# Fitting a minibinder to an XRE-family regulator

The surface this binder covers is mostly helical, a patch of hydrophobic side chains mixed with charged ones and flanked by loops. It belongs to a Bacillaceae transcriptional regulator with an XRE-family helix-turn-helix domain, and the sequence used here may be only one domain of that protein.

Target sequence: MNNLGERIKRIRLSKDISTEQLAILAGVNQSTISRIESNVRSTTIETLFKICEALEVTIVDLFEDNKNLPPDLLNLIITAKKLSPQQRKKITEMIESFIN

Starting minibinder, 92 residues long: SIEEAEEAFNEFHDAFMEAHRRLKTPGARRRLAEAVIPILQQMAFPLLRYYEKEYRRLKRAPKSEEIAEAMRRLYAAVDGISTRLYAAEALQ

A model of the two together, with the target as the first chain:
């Protein structure tokens, strides 16, 4: 929980959107976004779901331990989760071909 | 069932917290947390994925008091799981 606000901020930054833009997308005040990113305990689960919808991530993406990942890798993972299993398999094969 | 899996997670979490509290040395406490917290995560993440799917289903359903009540129960369940994960991870 102490790093959940930081995870929200990292995801927002990975998508290159401002706190104001996120607030508009989530239907909350900008001050609400700022407080959550600084102190995650200032929000409800309902508000977290609204933020997840606005960021196009799942609630699970907030709770998974990926705090050691650089932002570009985090964005890649979140984006890949939106794909079908078949699409992900093709992307994995393509990536493997680059590193061989 | 989802209810059985959630109860198992709650019971395992509670047993971990009690065992951690009883250990006398910081080293033993740290080793127990390092061993157990990944297991708690493996139990919790499938539950959270289930509730994510339910959230999307309930959001698409026509609004009714039954749907609103189901949503409130979903919020409470996710809150219970997240609170327990937080408490356990704080010990790591």
């Amino acid at each position: 929980m102490n790093n959940l606000g930081e995870r929200i901020k990292r995801i927002r930054l990975s998508k290159d959107i401002s706190t104001e833009q996120l607030a508009i997308l989530a239907g909350v005040n900008q001050s609400t976004i700022s407080r959550i990113e600084s102190n995650v305990r200032s929000t409800t689960i309902e508000t977290l779901f609204k933020i997840c919808e606005a960021l196009e991530v799942t609630i699970v993406d907030l709770f998974e331990d990926n705090k050691n990942l650089p932002p570009d890798l985090l964005n890649l993972i979140i984006t890949a989760k939106k794909l079908s299993p078949q699409q992900r398999k093709k992307i994995t094969e393509m990536i493997e071909s680059f590193i061989n | 069932s989802i209810e059985e899996a959630e109860e198992a997670f709650n019971e395992f979490h509670d047993a971990f917290m009690e065992a951690h509290r009883r250990l006398k040395t910081p080293g033993a406490r740290r080793r127990l947390a390092e061993a157990v917290i990944p297991i708690l995560q493996q139990m919790a993440f499938p539950l959270l994925r289930y509730y994510e799917k339910e959230y999307r289903r309930l959001k698409r359903a026509p609004k009714s008091e039954e749907i609103a009540e189901a949503m409130r129960r979903l919020y409470a369940a996710v809150d219970g799981i997240s609170t327990r994960l937080y408490a356990a991870e704080a010990l790591q």

All structures and binding outcomes here are computational estimates, and none has been measured.

In the starting model, the binder lays its second and third helices across the target's Ile45, Phe49, Ile59, Val60 and Phe63, and forms salt bridges to the target's Glu53 and Glu64. Each step alters the baseline, meaning the best binder so far, and is compared with it.

Step 1. With leucine in place of Val78 and asparagine in place of Asp79, recognition of the target is predicted to deteriorate sharply. Both positions lie in the third helix, where the valine rests on target Ile45 and Phe49 and the aspartate also meets Ile45. The variant cannot be placed reliably on the target. Leucine may crowd a snug site, but either change could be responsible, and both are dropped.

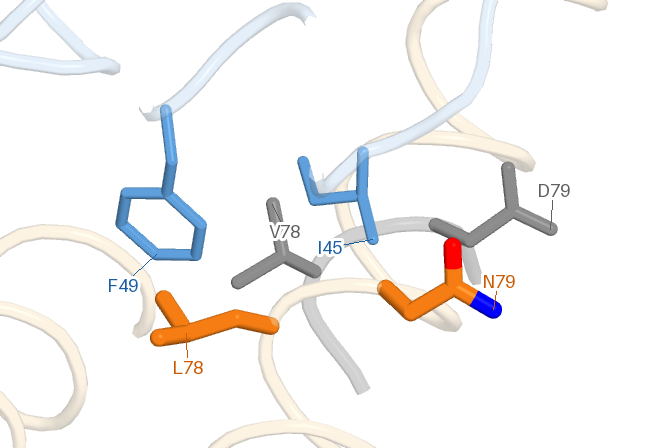
Leucine and asparagine in place of binder Val78 and Asp79, with old side chains gray, new ones orange, and target Ile45 and Phe49 blue. Dashes in these pictures mark polar contacts in a single prediction; the text counts only contacts that most of the models share.

Step 2. With methionine in place of Tyr55, predicted engagement fades badly. This second-helix tyrosine lies against target Phe49 and Glu53 and hydrogen-bonds to the glutamate. Methionine offers neither a ring nor a hydroxyl, which may be why no dependable complex emerges. Tyrosine stays.

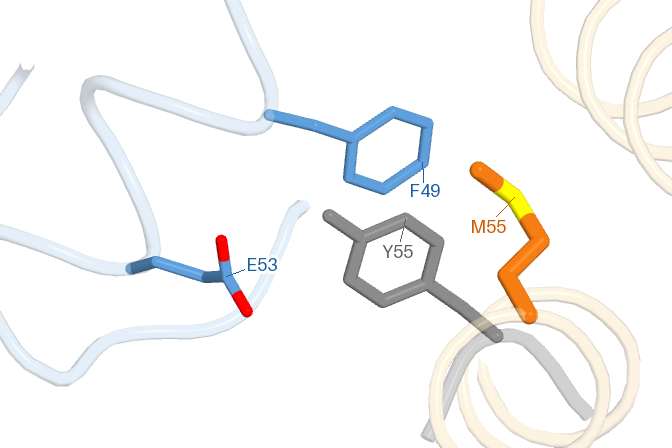
Methionine in place of binder Tyr55, beside target Phe49 and Glu53.

Step 3. Once valine is introduced in place of Ser82 and threonine in place of Tyr86, the modelled interaction weakens greatly. In the baseline, these third-helix residues touch target Phe63 and Asn2, respectively. The variant's placement is too uncertain for contacts to explain the loss, and neither change is kept.

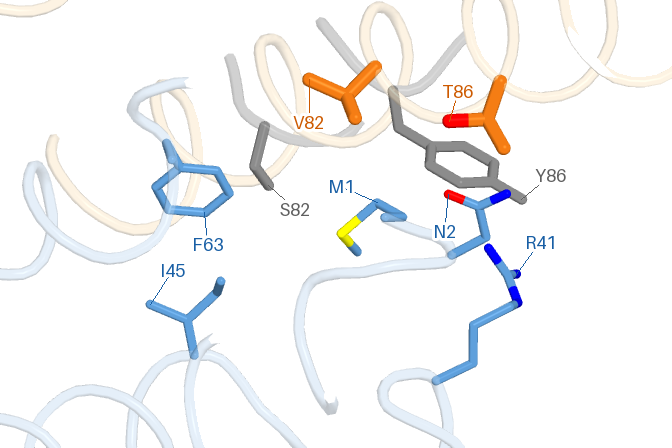
Valine and threonine in place of binder Ser82 and Tyr86, overlaid on the earlier pose near target Asn2, Arg41 and Phe63.

Step 4. The computed outcome of serine in place of Tyr86 is essentially unchanged engagement. The contact with target Asn2 goes, and serine only grazes target Leu4 and Phe63. The binder shifts, bringing its Phe45 onto target Val60. The tyrosine seems to contribute little here, but with no clear gain the baseline stands.

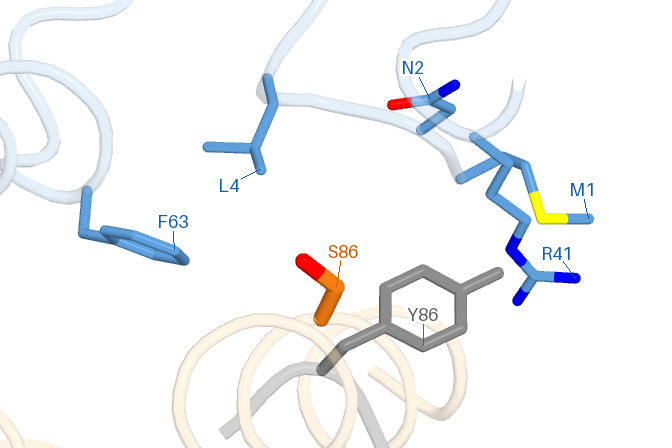
Serine in place of binder Tyr86, near target Asn2, Leu4 and Phe63.

Step 5. The variant with tryptophan in place of Tyr55 is expected to bind far more tightly than the baseline. Tryptophan gives up the hydrogen bond to target Glu53 but still lies against that residue and Phe49, and also reaches target Lys50. As the binder resettles, its Phe45 meets target Val60 and its Glu52 meets target Phe49. Binder Arg49 loses its salt bridge to target Glu64, and binder Tyr86 leaves target Asn2. The broader ring, able to cover the carbon stems of charged side chains, plausibly outweighs those losses. This variant becomes the baseline.

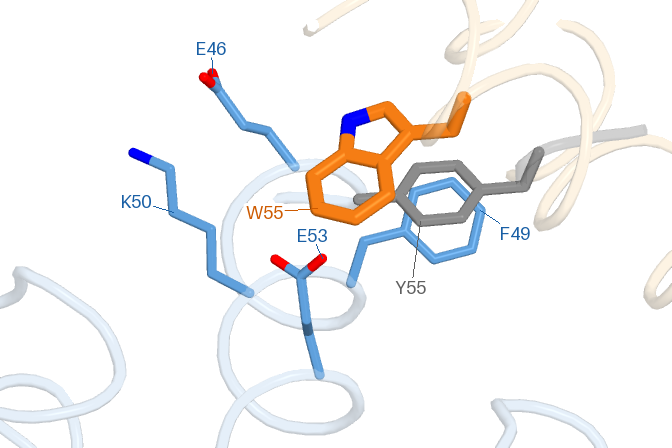
Tryptophan in place of binder Tyr55, with target Glu46, Phe49, Lys50 and Glu53.

Step 6. Should tyrosine return in place of Trp55, with asparagine in place of Asp79, predicted recognition deteriorates steeply. Tyrosine touches target Phe49 and Glu53 but misses Lys50, and binder Arg49 comes off target Val60. Asparagine meets target Ile45 as aspartate does. Given step 5, losing tryptophan is the likelier cause, though asparagine may contribute. The baseline holds.

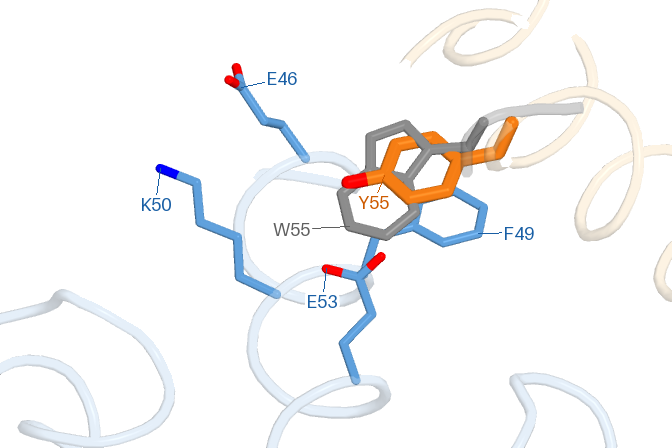
Tyrosine in place of binder Trp55, with target Phe49, Lys50 and Glu53.

Step 7. With lysine in place of Leu48, modelled engagement falls away severely. From the second helix, the leucine nestles against target Val60 and Phe63. The variant has no trustworthy bound arrangement, probably because burying a charge on such an oily patch is costly. Leucine stays.

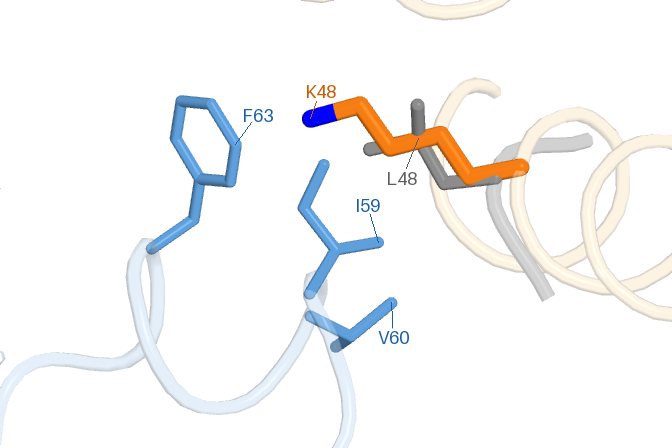
Lysine in place of binder Leu48, overlaid on the earlier pose beside target Ile59, Val60 and Phe63.

Step 8. Once methionine is put in place of Phe45, the predicted interaction becomes much weaker. This second-helix ring spans target Val60, Phe63 and Glu64. Methionine keeps the hydrophobic partners but misses Glu64, and binder Trp55 slips off target Lys50. A flexible chain may brace the helix less well than a flat ring, and the change is dropped.

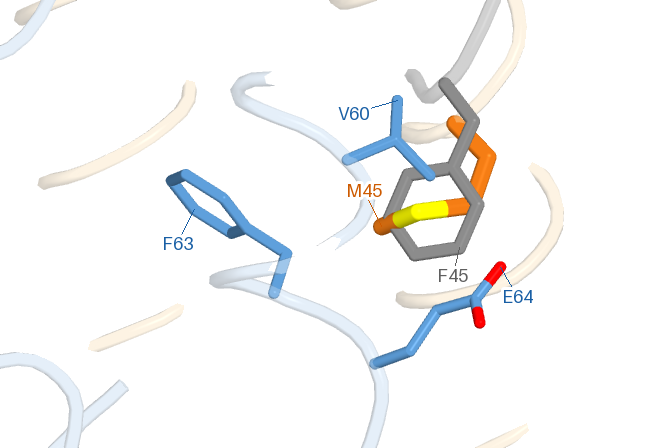
Methionine in place of binder Phe45, against target Val60, Phe63 and Glu64.

Step 9. The expected outcome of arginine in place of Lys53 and threonine in place of Tyr86 is about the same engagement. Neither lysine nor arginine at this second-helix position holds a lasting contact, while binder position 86 trades target Arg41 for Met1. Threonine, also present in step 3, thus appears tolerable in this setting. The baseline is unchanged.

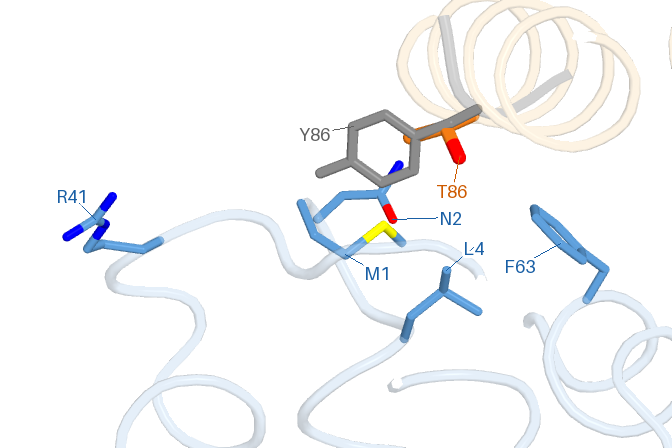
Threonine in place of binder Tyr86, near target Met1, Leu4 and Arg41.

Step 10. The variant with leucine in place of Lys59 is predicted to bind far less tightly than the baseline. The lysine, late in the second helix, forms a salt bridge with target Glu53. Leucine cannot pair with a charge, and the lack of a convincing docked model suggests that the pairing helps position the binder. Lysine stays.

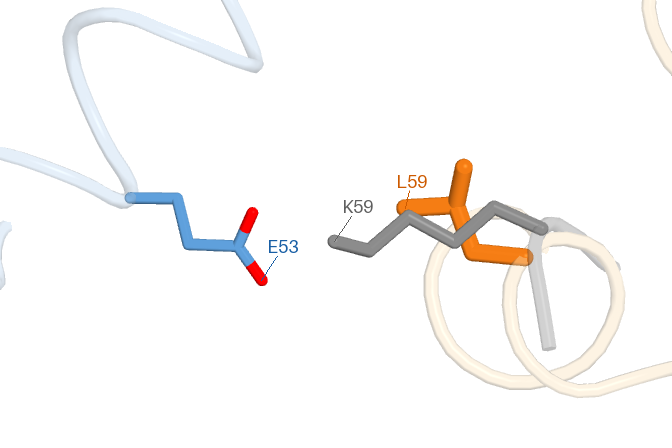
Leucine in place of binder Lys59, overlaid on the earlier pose next to target Glu53.

Step 11. Should serines be put in place of both Tyr75 and Tyr86, computed recognition deteriorates heavily. In the third helix, Tyr75 covers target Ile45, Glu46 and Phe49, whereas serine reaches only Ile45. Position 86 leaves target Arg41 and merely brushes Asn2, Leu4 and Phe63. The binder moves, its Trp55 exchanging target Lys50 and Glu53 for Glu46 and its Leu74 losing target Phe49. Since serine at 86 is neutral in step 4, the missing ring at 75 is the main suspect. Neither change is kept.

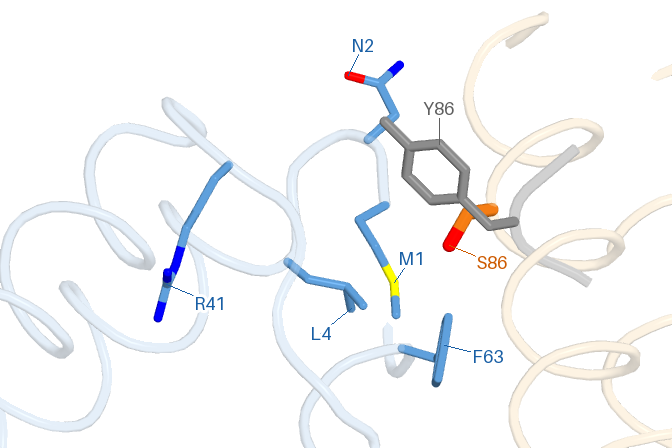
Serine in place of binder Tyr86, among target Asn2, Leu4, Arg41 and Phe63.

Step 12. With lysine in place of Gln41 and histidine in place of Arg56, predicted engagement intensifies. Both old second-helix residues only skim the target, glutamine at Phe63 and arginine at Glu53 and Val57. In a shifted pose, lysine hydrogen-bonds to the backbone of target Phe63 and histidine settles against target Glu53. Either firmer contact could explain the gain, and both changes enter the baseline.

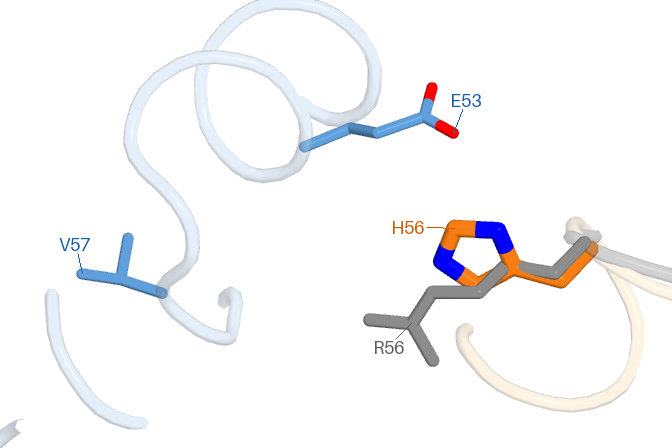
Histidine in place of binder Arg56, beside target Glu53 and Val57.

Step 13. Once isoleucine stands in place of Lys41 and methionine in place of Val78, the computed interaction weakens sharply. Isoleucine's side chain cannot make the hydrogen bond to target Phe63 and hardly reaches it. Methionine keeps valine's target partners, Ile45 and Phe49, but binder Asp79 loses target Ile45 while binder Tyr86 gains target Val40. The lost bond, extra bulk at 78, or both may be responsible. The baseline stands.

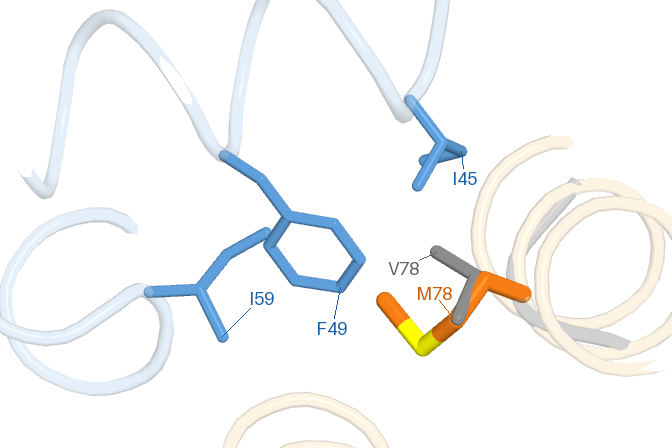
Methionine in place of binder Val78, with the old binder overlaid on the new pose near target Ile45, Phe49 and Ile59.

Step 14. The predicted outcome of valine in place of Ser82 and methionine in place of Tyr86 is improved engagement. Valine offers target Phe63 a more hydrophobic neighbor. Methionine retains tyrosine's contacts with target Leu4 and Arg41 and adds Val40 and Phe63. Binder Leu48 gains target Ile59 and binder Glu89 forms a salt bridge with target Arg7, although binder Lys41 now sits near that same positive charge and binder Phe45 leaves target Glu64. The contrast with step 3 suggests that valine's effect depends on its partner at 86 or on the intervening changes. Both changes join the baseline.

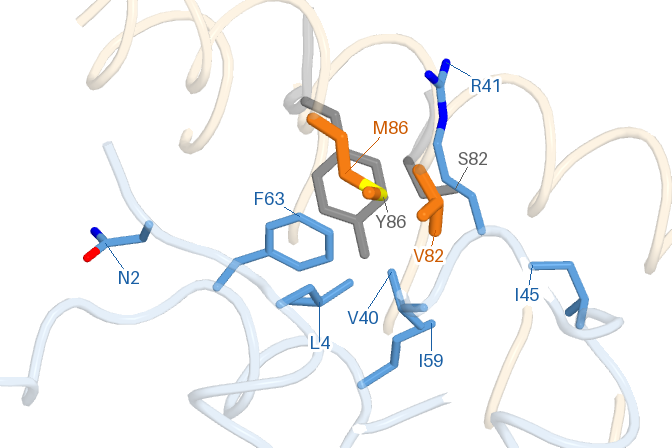
Valine and methionine in place of binder Ser82 and Tyr86, among target Leu4, Val40, Arg41 and Phe63.

Step 15. The variant with phenylalanine in place of Tyr75 and methionine in place of Val78 is expected to bind much less tightly than the baseline. Phenylalanine keeps tyrosine's partners, and methionine even adds target Ile59, although binder Trp55 loses target Lys50. These contacts do not readily explain so large a drop. Crowding at 78 would fit steps 1 and 13, but the missing hydroxyl may matter too. Both changes are dropped.

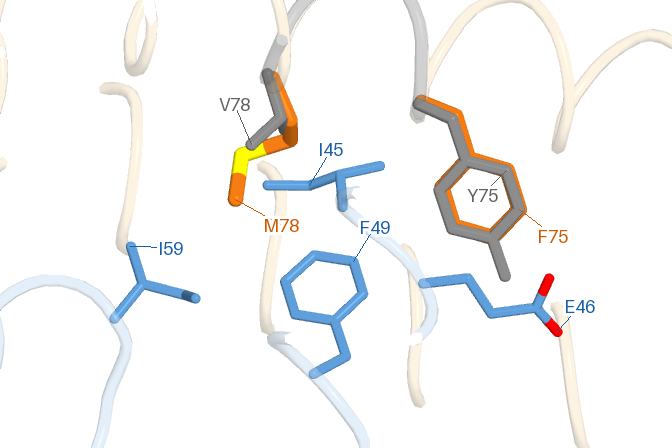
Phenylalanine and methionine in place of binder Tyr75 and Val78, with target Ile45, Glu46, Phe49 and Ile59.

Step 16. Should threonine be put in place of Lys59 and isoleucine in place of Leu74, recognition is predicted to deteriorate. Neither new residue stays in touch with the target, so the salt bridge to its Glu53 and the leucine's contact with its Phe49 disappear. Binder Trp55 trades target Lys50 for Glu46, binder Tyr75 trades target Phe49 for Thr44, and binder His56 leaves target Glu53. The lost charge pair echoes step 10, though isoleucine may share the blame. The baseline holds.

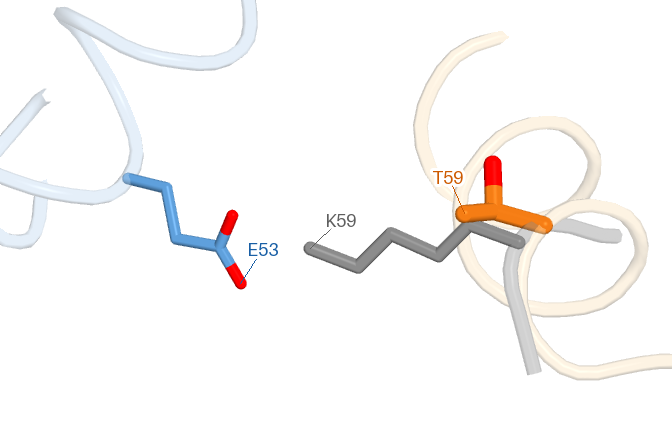
Threonine in place of binder Lys59, near target Glu53.

Step 17. With glutamine in place of Phe45 and arginine in place of Val82, modelled engagement fades. Glutamine keeps target Val60 but loses Phe63. Arginine still touches target Phe63, adds Met1 and Ile45, and hydrogen-bonds to the backbone of target Thr43. Binder Leu85 and Glu89 also pick up target Met1. However, binder Lys41 moves away from target Arg7 and loses its bond to Phe63, and binder Arg49 leaves target Val60. The new contacts apparently cannot repay the looser hold along the second helix, and neither change is kept.

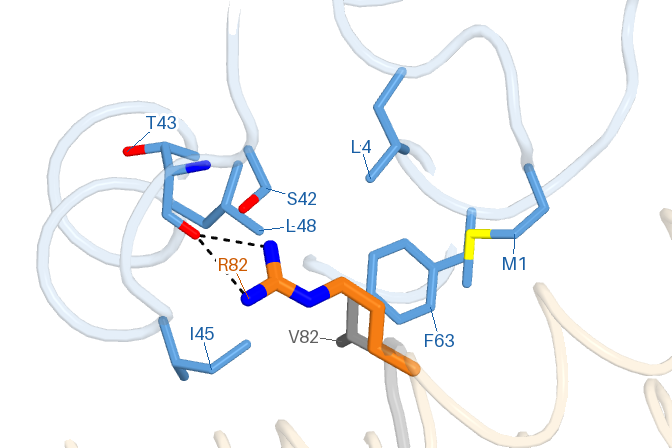
Arginine in place of binder Val82, among target Met1, Thr43, Ile45 and Phe63.

The best design overall comes from step 14 and differs from the start by Lys41, Trp55, His56, Val82 and Met86. Its interface is modelled with confidence, and its predicted binding is far better than the starting design's.

Final sequence: SIEEAEEAFNEFHDAFMEAHRRLKTPGARRRLAEAVIPILKQMAFPLLRYYEKEWHRLKRAPKSEEIAEAMRRLYAAVDGIVTRLMAAEALQ

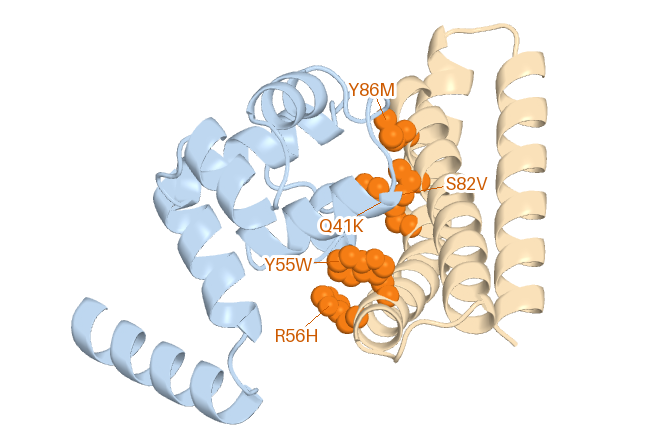
The whole final complex, with the target pale blue, the binder pale orange and side chains that differ from the start as orange spheres.

Around the target's Phe49, Lys50 and Glu53, the predictions favor a broad aromatic ring at binder position 55, with tryptophan well ahead of tyrosine, and a positive charge at 59. Over the target's Val60 and Phe63, they favor phenylalanine at binder position 45 and hydrophobic leucine at 48. Single changes support each of these preferences.

The evidence elsewhere comes mostly from paired changes and is less certain. It favors keeping the binder's Leu74, Tyr75 and compact Val78 around target Phe49, and using binder Lys41 with His56 and hydrophobic Val82 with Met86. The predictions argue against a charge at binder position 48, removing the rings at 45, 55 or 75, neutralizing 59, and probably enlarging 78. Touching more of the target is not enough by itself, as variants that add contacts while disturbing these central ones are still predicted to bind less well.